# Designing a nanobody against Cupin

The target is Cupin: MAKCRVFAIDQGLKTVVEDGLYTKHLFGTNVSVSVVKFVAPKGPEIPAKAHHHGEEISLQIIGGCNVIEGPGLGDPEDPVTDMAPNMALVIPGGLSHYGENFMGPEGASMRLNVVTPPRAEFGPEDGAPYYPLKNRDDAA

The starting nanobody, numbered sequentially along its chain: QVQLVESGGGLVQPGGRLRLSCAASGFTYTIRGMQWYRQSPGTERELVAAIRLSSDITDYGDSVKGRFTISRDNAKTTVYLEMNSLKPEDTATYYCSAIARNISYWGRGTQVTVSS

The predicted pose of the binder on its target:
């Protein structure tokens, strides 16, 4: 039968980019939760990649993030939401967005992203990489 | 050509003050944050202060809180670090960093030495 599952957000993260990006995903029936942790030195160098999905609630835990709405082309007119620890952001489903991460004194920027419907590409057994592993030139 | 140019470093006695500047030029994407890091020989770079240029949200390393202040000019192309009550452990090379499209850019650094 169904039971509660406990999830330690800063333990057992999967390496996506060594010295840069670590993630962990938890799946419920109707939502998924992704822990996304950027760390120095490579974390700030992970290229911006605009994406969209179902509705998201993003909680900033450590460090900061500017969440930018738009296609990721650096347009100064794109709307920006500044996230700091203890803030939560609701991102409407289908809205294209990306983040610029700011390392806190802990050397990291970490968020919990709750998304519905669940992000199937990060399934328990066969998840795909969350971000490109290459620099900006490879991401173009 | 992207450039970050630090200035204002030098030799100062304990308890003294310094003001560092970092001028940014040549960026084709909006700079959304600028930071100061420092590094002493044999250590890793550590965050000293950060400012988010869209909102002026600031953050500081624990060892400098209350003594250092980060600020920026109206054009958002220069950031400053006001360093008060300087201590020998503040001796380091201070680096300016800017973030544009989740990519960090670094200056060459300026030396700060606190010694009697």
């Amino acid at each position: 039968m169904a039971k509660c599952r406990v999830f330690a957000i800063d333990q057992g993260l999967k390496t996506v980019v060594e010295d840069g990006l670590y993630t962990k995903h938890l799946f419920g029936t109707n939502v998924s939760v992704s822990v996304v942790k950027f760390v120095a030195p490579k974390g700030p160098e992970i290229p911006a990649k605009a994406h969209h999905h179902g509705e998201e609630i993003s909680l900033q835990i450590i460090g900061g993030c500017n969440v930018i709405e738009g296609p990721g082309l650096g347009d100064p007119e794109d709307p920006v939401t500044d996230m700091a620890p203890n803030m939560a952001l609701v991102i409407p489903g289908g809205l294209s967005h990306y983040g610029e991460n700011f390392m806190g004194p802990e050397g990291a920027s970490m968020r919990l992203n709750v998304v519905t419907p669940p992000r199937a590409e990060f399934g328990p057994e066969d998840g795909a990489p969350y971000y490109p592993l290459k620099n900006r030139d490879d991401a173009a | 050509q992207v450039q970050l140019v630090e200035s204002g470093g030098g030799l100062v006695q304990p308890g003294g003050r310094l003001r560092l500047s970092c001028a940014a030029s040549g960026f084709t994407y909006t700079i959304r944050g600028m930071q100061w890091y420092r590094q002493s020989p044999g250590t890793e770079r550590e965050l000293v202060a950060a400012i988010r240029l869209s909102s002026d949200i600031t953050d500081y390393g624990d060892s400098v809180k209350g003594r250092f202040t980060i600020s920026r000019d109206n054009a958002k192309t220069t950031v400053y670090l006001e360093m008060n009550s300087l201590k020998p452990e503040d001796t380091a090379t201070y680096y300016c960093s800017a973030i544009a499209r989740n990519i960090s850019y670094w200056g060459r650094g300026t030396q700060v030495t606190v010694s009697s």

Every structure and binding outcome here is a computed prediction, not a measurement.

## 1. What does tyrosine do at position 33?

Gly33Tyr comes out behind the starting design in the prediction. The glycine, in CDR1, only grazes the target's Phe102, and with tyrosine there the complex has no reliable pose. The spot may leave little room for a side chain.

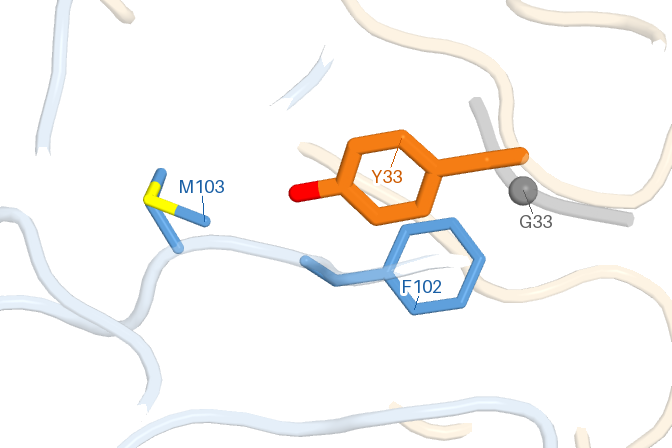
Gly33Tyr beside the target's Phe102 and Met103, with the old side chain in gray, the new one in orange and target residues in blue. Only one of the repeated predictions is pictured each time, with dashes for its possible hydrogen bonds; only those that persist from model to model count as bonds in the text.

## 2. What happens when Arg101 becomes glycine?

The prediction puts Arg101Gly behind. This CDR3 arginine hydrogen-bonds to the backbone of the target's Gly72, while its own backbone bonds to the target's Ala48 and Glu100. With glycine, no clear binding mode emerges. Losing the side chain probably removes an anchor and loosens the loop that makes those backbone bonds.

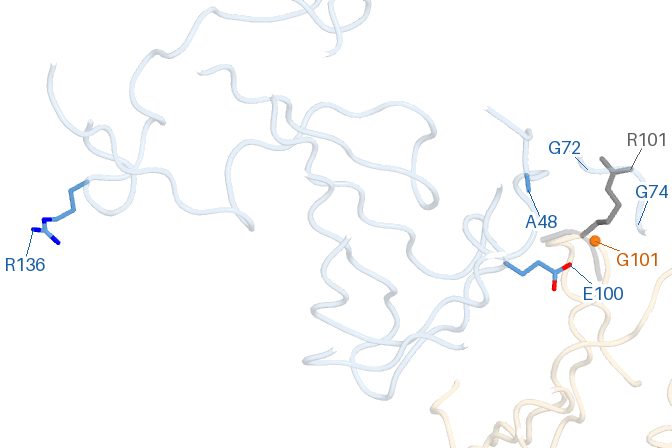
Arg101Gly with the target's Ala48, Gly72, Gly74, Glu100 and Arg136.

## 3. Can histidine stand in for Tyr105?

Tyr105His falls behind in the prediction. Tyr105, in CDR3, has no consistent contact with the target, yet the variant cannot be placed with confidence. The contacts don't explain this result.

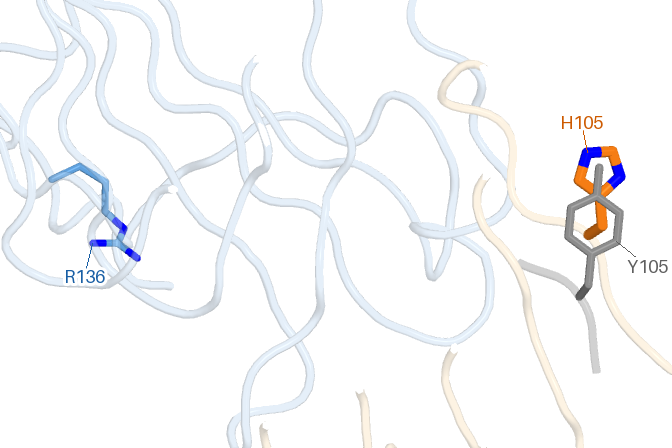
Tyr105His with the target's Arg136.

## 4. How does lysine fare at position 103?

Ile103Lys comes out about level in the prediction, so the starting sequence remains the working design. The CDR3 isoleucine brushes the target's Pro44, whereas lysine rests against the neighboring Glu45. The opposite charges look well matched, but no salt bridge appears, and one peripheral contact may simply replace another.

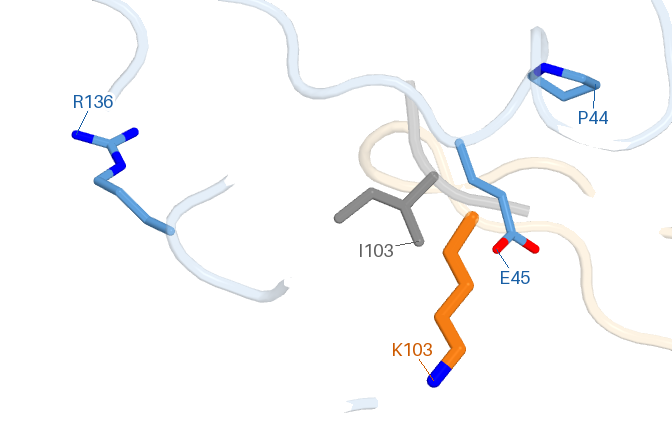
Ile103Lys with the target's Pro44, Glu45 and Arg136.

## 5. What does tryptophan do at position 35?

With Gln35Trp, the design comes out behind in the prediction. Gln35 of CDR1 lightly touches the target's Phe102. Tryptophan could in principle stack on that ring, but the model finds no dependable pose. Glutamine's shape or polarity may matter more than its faint contact suggests.

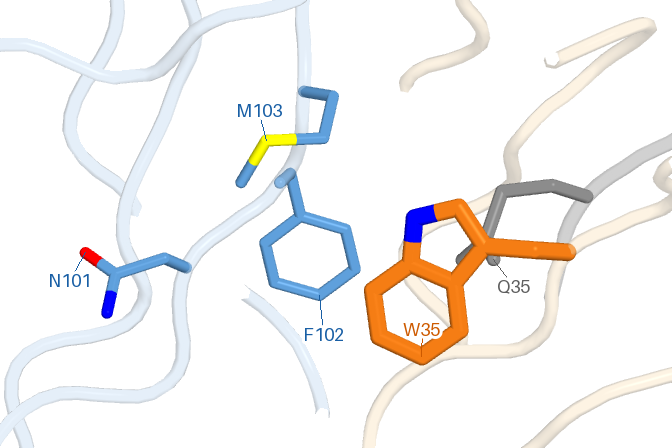
Gln35Trp with the target's Asn101, Phe102 and Met103.

## 6. Can leucine replace Asp59?

Asp59Leu trails the working design in the prediction. The CDR2 aspartate lies against Pro105 in a target loop. Leucine might seem a natural partner for proline, yet it leaves the pose uncertain. The fit may depend on aspartate's particular combination of short reach and polarity.

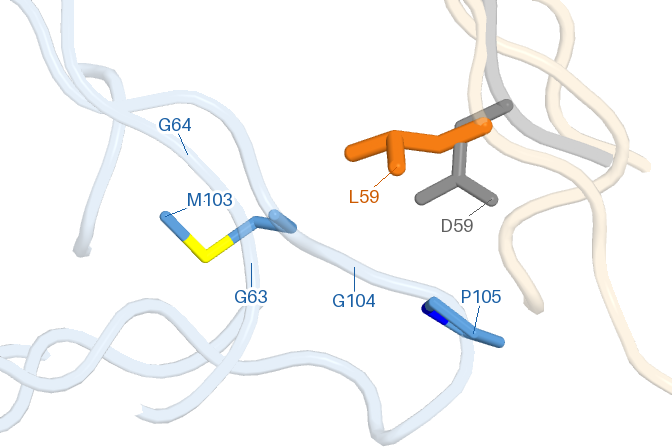
Asp59Leu with the target's Gly63, Gly64, Met103, Gly104 and Pro105.

## 7. How does serine fare at position 33?

Gly33Ser also lands behind in the prediction. Glycine's light touch on the target's Phe102 again gives way to an unresolved complex. Serine is small, so either space is very tight or CDR1 needs a backbone shape that glycine adopts most easily.

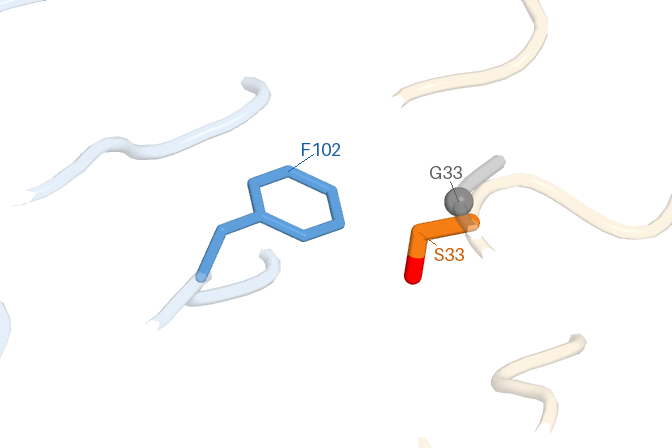
Gly33Ser with the target's Phe102.

## 8. What does methionine do at position 54?

In the prediction, Ser54Met comes out behind. Ser54 in CDR2 hydrogen-bonds to Asp82 on a target strand, and the methionine variant has no trustworthy pose. Methionine's side chain cannot donate a hydrogen bond, which plausibly costs that carboxylate a partner.

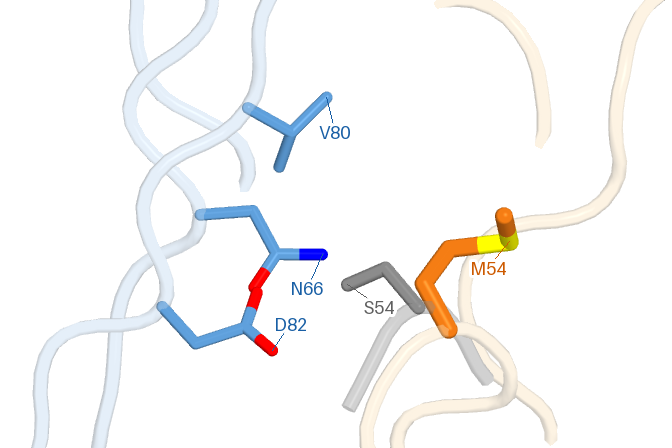
Ser54Met with the target's Asn66, Val80 and Asp82.

## 9. What about phenylalanine at position 33?

Gly33Phe ends up behind in the prediction. Where glycine skims the target's Phe102, an added ring yields no convincing complex. Tyrosine, serine and phenylalanine all lose ground, which suggests that having a side chain here is itself the difficulty.

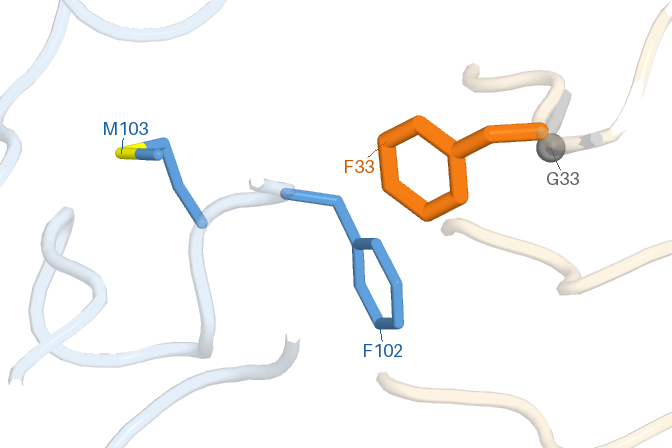
Gly33Phe with the target's Phe102 and Met103.

## 10. Can threonine stand in for Ser55?

The prediction places Ser55Thr behind the working design. Ser55 in CDR2 sits against the target's Asp82 and hydrogen-bonds to it through both backbone and side chain. Threonine keeps the hydroxyl, but the pose becomes uncertain. Its branch next to the backbone may crowd this close arrangement.

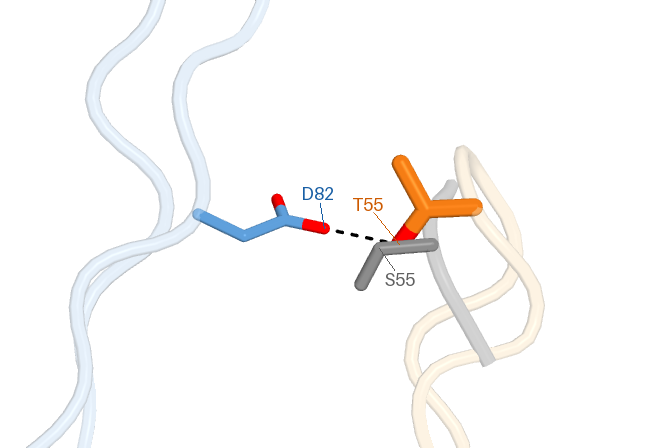
Ser55Thr with the target's Asp82.

## 11. How does isoleucine fare at position 35?

Gln35Ile finishes behind in the prediction. Glutamine's slight contact with the target's Phe102 is replaced by no definite binding mode. Since isoleucine and tryptophan differ so much in size, the shared problem may be the loss of glutamine's flexible, polar side chain.

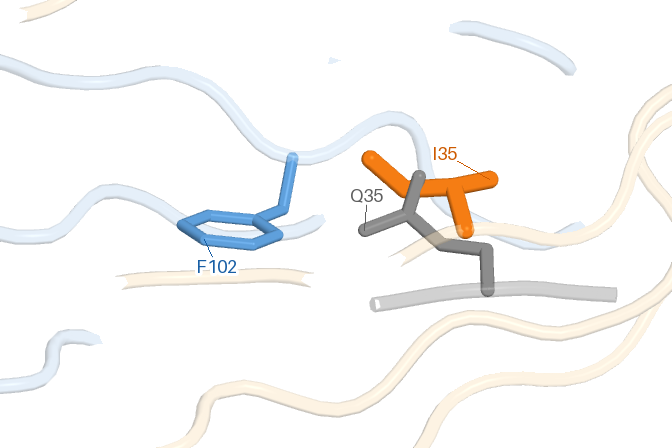
Gln35Ile with the target's Phe102.

## 12. What does valine do at position 55?

Ser55Val comes out behind in the prediction. Valine lacks the hydroxyl that serine offers the target's Asp82, and the nanobody finds no settled position. It also branches like threonine, so both results point to a need for a small, unbranched hydrogen-bond donor.

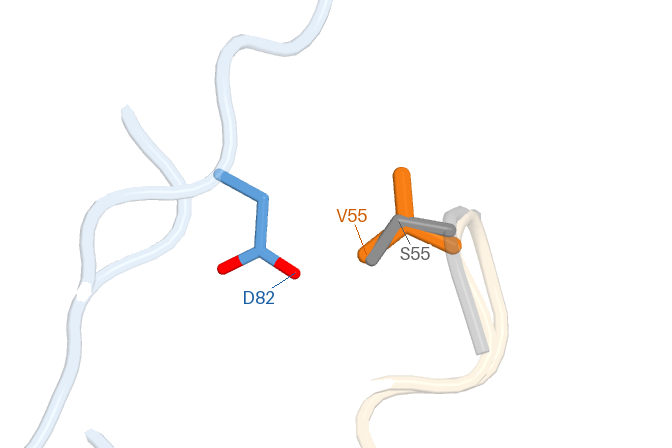
Ser55Val with the target's Asp82.

## 13. What happens when Ser104 becomes isoleucine?

Ser104Ile comes out ahead in the prediction and becomes the working design. In CDR3, serine only skirts the target's Pro44 and Glu45. Isoleucine packs against both, and its backbone hydrogen-bonds to Glu45. The larger nonpolar side chain probably settles against this target loop and holds the backbone in place for bonding.

Elsewhere, the binder's Arg52 gains contact with the target's Asp82, while the binder's Tyr29 loses contact with the target's Leu73.

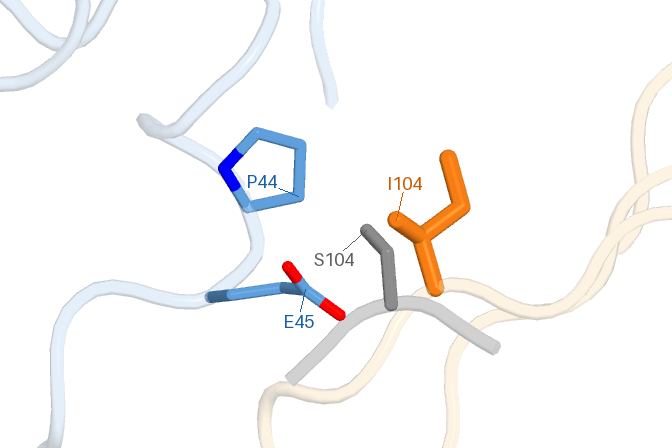
Ser104Ile with the target's Pro44 and Glu45.

## 14. Can glutamate replace Asp59?

Added to the working design, Asp59Glu falls far behind in the prediction. Aspartate packs against the target's Pro105, while glutamate, with the same charge and one more carbon, leaves no credible pose. Together with leucine, this suggests that neither charge nor similar size is enough on its own.

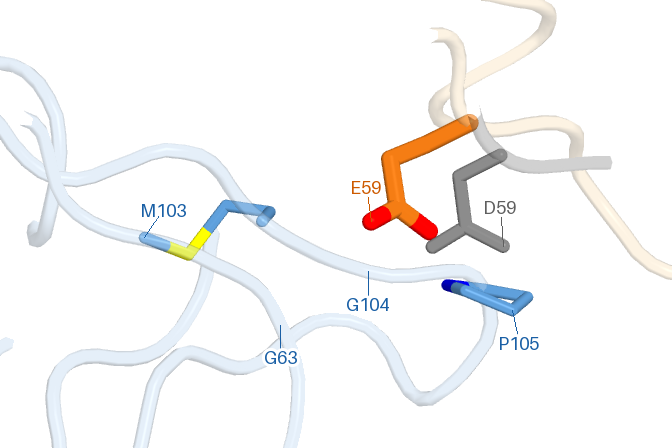
Asp59Glu with the target's Gly63, Met103, Gly104 and Pro105.

## 15. What does phenylalanine do at position 102?

Asn102Phe moves ahead in the prediction and joins Ser104Ile in the working design. The CDR3 asparagine contributes just a backbone hydrogen bond to the target's Glu100. Phenylalanine keeps that bond and packs against the target's Glu45, Pro47, Ala48, Tyr98 and Glu100. Its ring appears to fill a partly nonpolar nook between a loop and a strand that asparagine leaves unused.

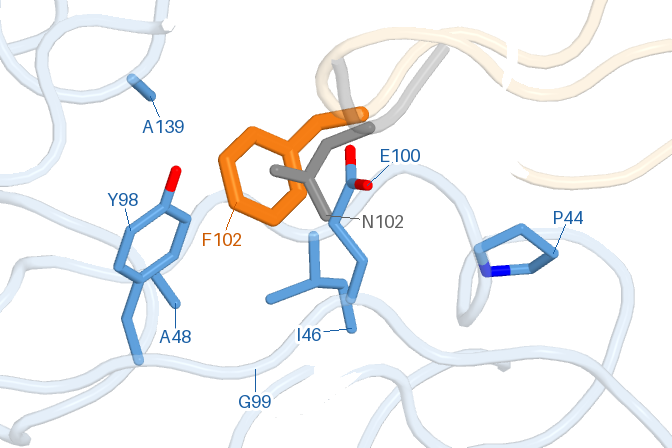
Asn102Phe with the target's Pro44, Ile46, Ala48, Tyr98, Gly99, Glu100 and Ala139.

## 16. How does asparagine fare at position 54?

The prediction puts Ser54Asn ahead, and it is carried forward. Like serine, asparagine hydrogen-bonds to the target's Asp82, but it also packs against that residue and Val80. Meanwhile, the binder's Arg52 loses a contact with the target's Gly64. Set beside methionine, this suggests that extra size helps when the side chain can still donate a hydrogen bond.

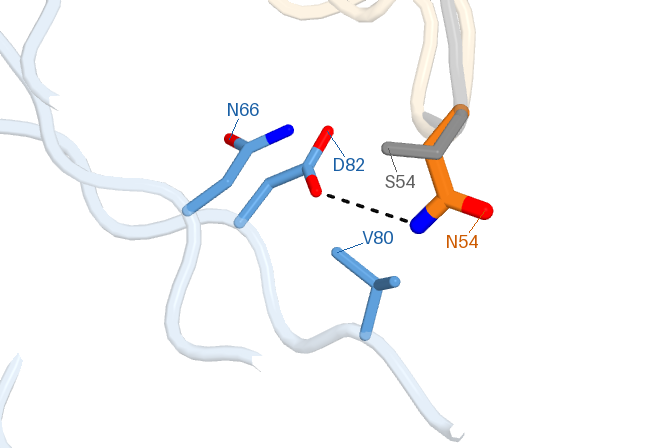
Ser54Asn with the target's Asn66, Val80 and Asp82.

## What does this target want from a binder?

The best design overall is Ser54Asn/Asn102Phe/Ser104Ile, which comes out far ahead of the start in the prediction and has a confidently modelled interface.

Its sequence is: QVQLVESGGGLVQPGGRLRLSCAASGFTYTIRGMQWYRQSPGTERELVAAIRLNSDITDYGDSVKGRFTISRDNAKTTVYLEMNSLKPEDTATYYCSAIARFIIYWGRGTQVTVSS

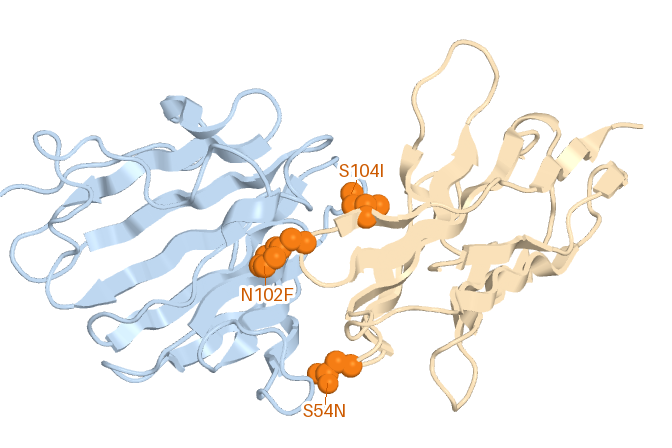
The final complex, with the target in pale blue, the binder in pale orange and side chains that differ from the start as orange spheres.

In CDR2, the predictions favor compact hydrogen-bond donors facing the target's Asp82: asparagine at 54 and serine at 55. In CDR3, they favor an aromatic ring at 102 against the target's Pro47, Ala48 and Tyr98, and a nonpolar side chain at 104 against its Glu45. They also favor keeping the binder's Arg101, which reaches the backbone of the target's Gly72. Position 103 accepts isoleucine or lysine.

Other parts of the modelled interface go untested by substitution. The binder's Arg32 forms a salt bridge with the target's Glu100, and its Arg52 hydrogen-bonds to the target's Asn66 and the backbone of Met83. Both arginines, along with the binder's Ile99, pack on the target's Phe102. The binder's framework residue Leu47 rests on the target's Gly104 and Pro105.

On the binder, the predictions argue against a side chain at Gly33, hydrophobic replacements for Gln35, methionine at 54, branching at 55 and histidine at 105. Beside the target's Pro105, they favor leaving Asp59 alone, since even glutamate fares far worse.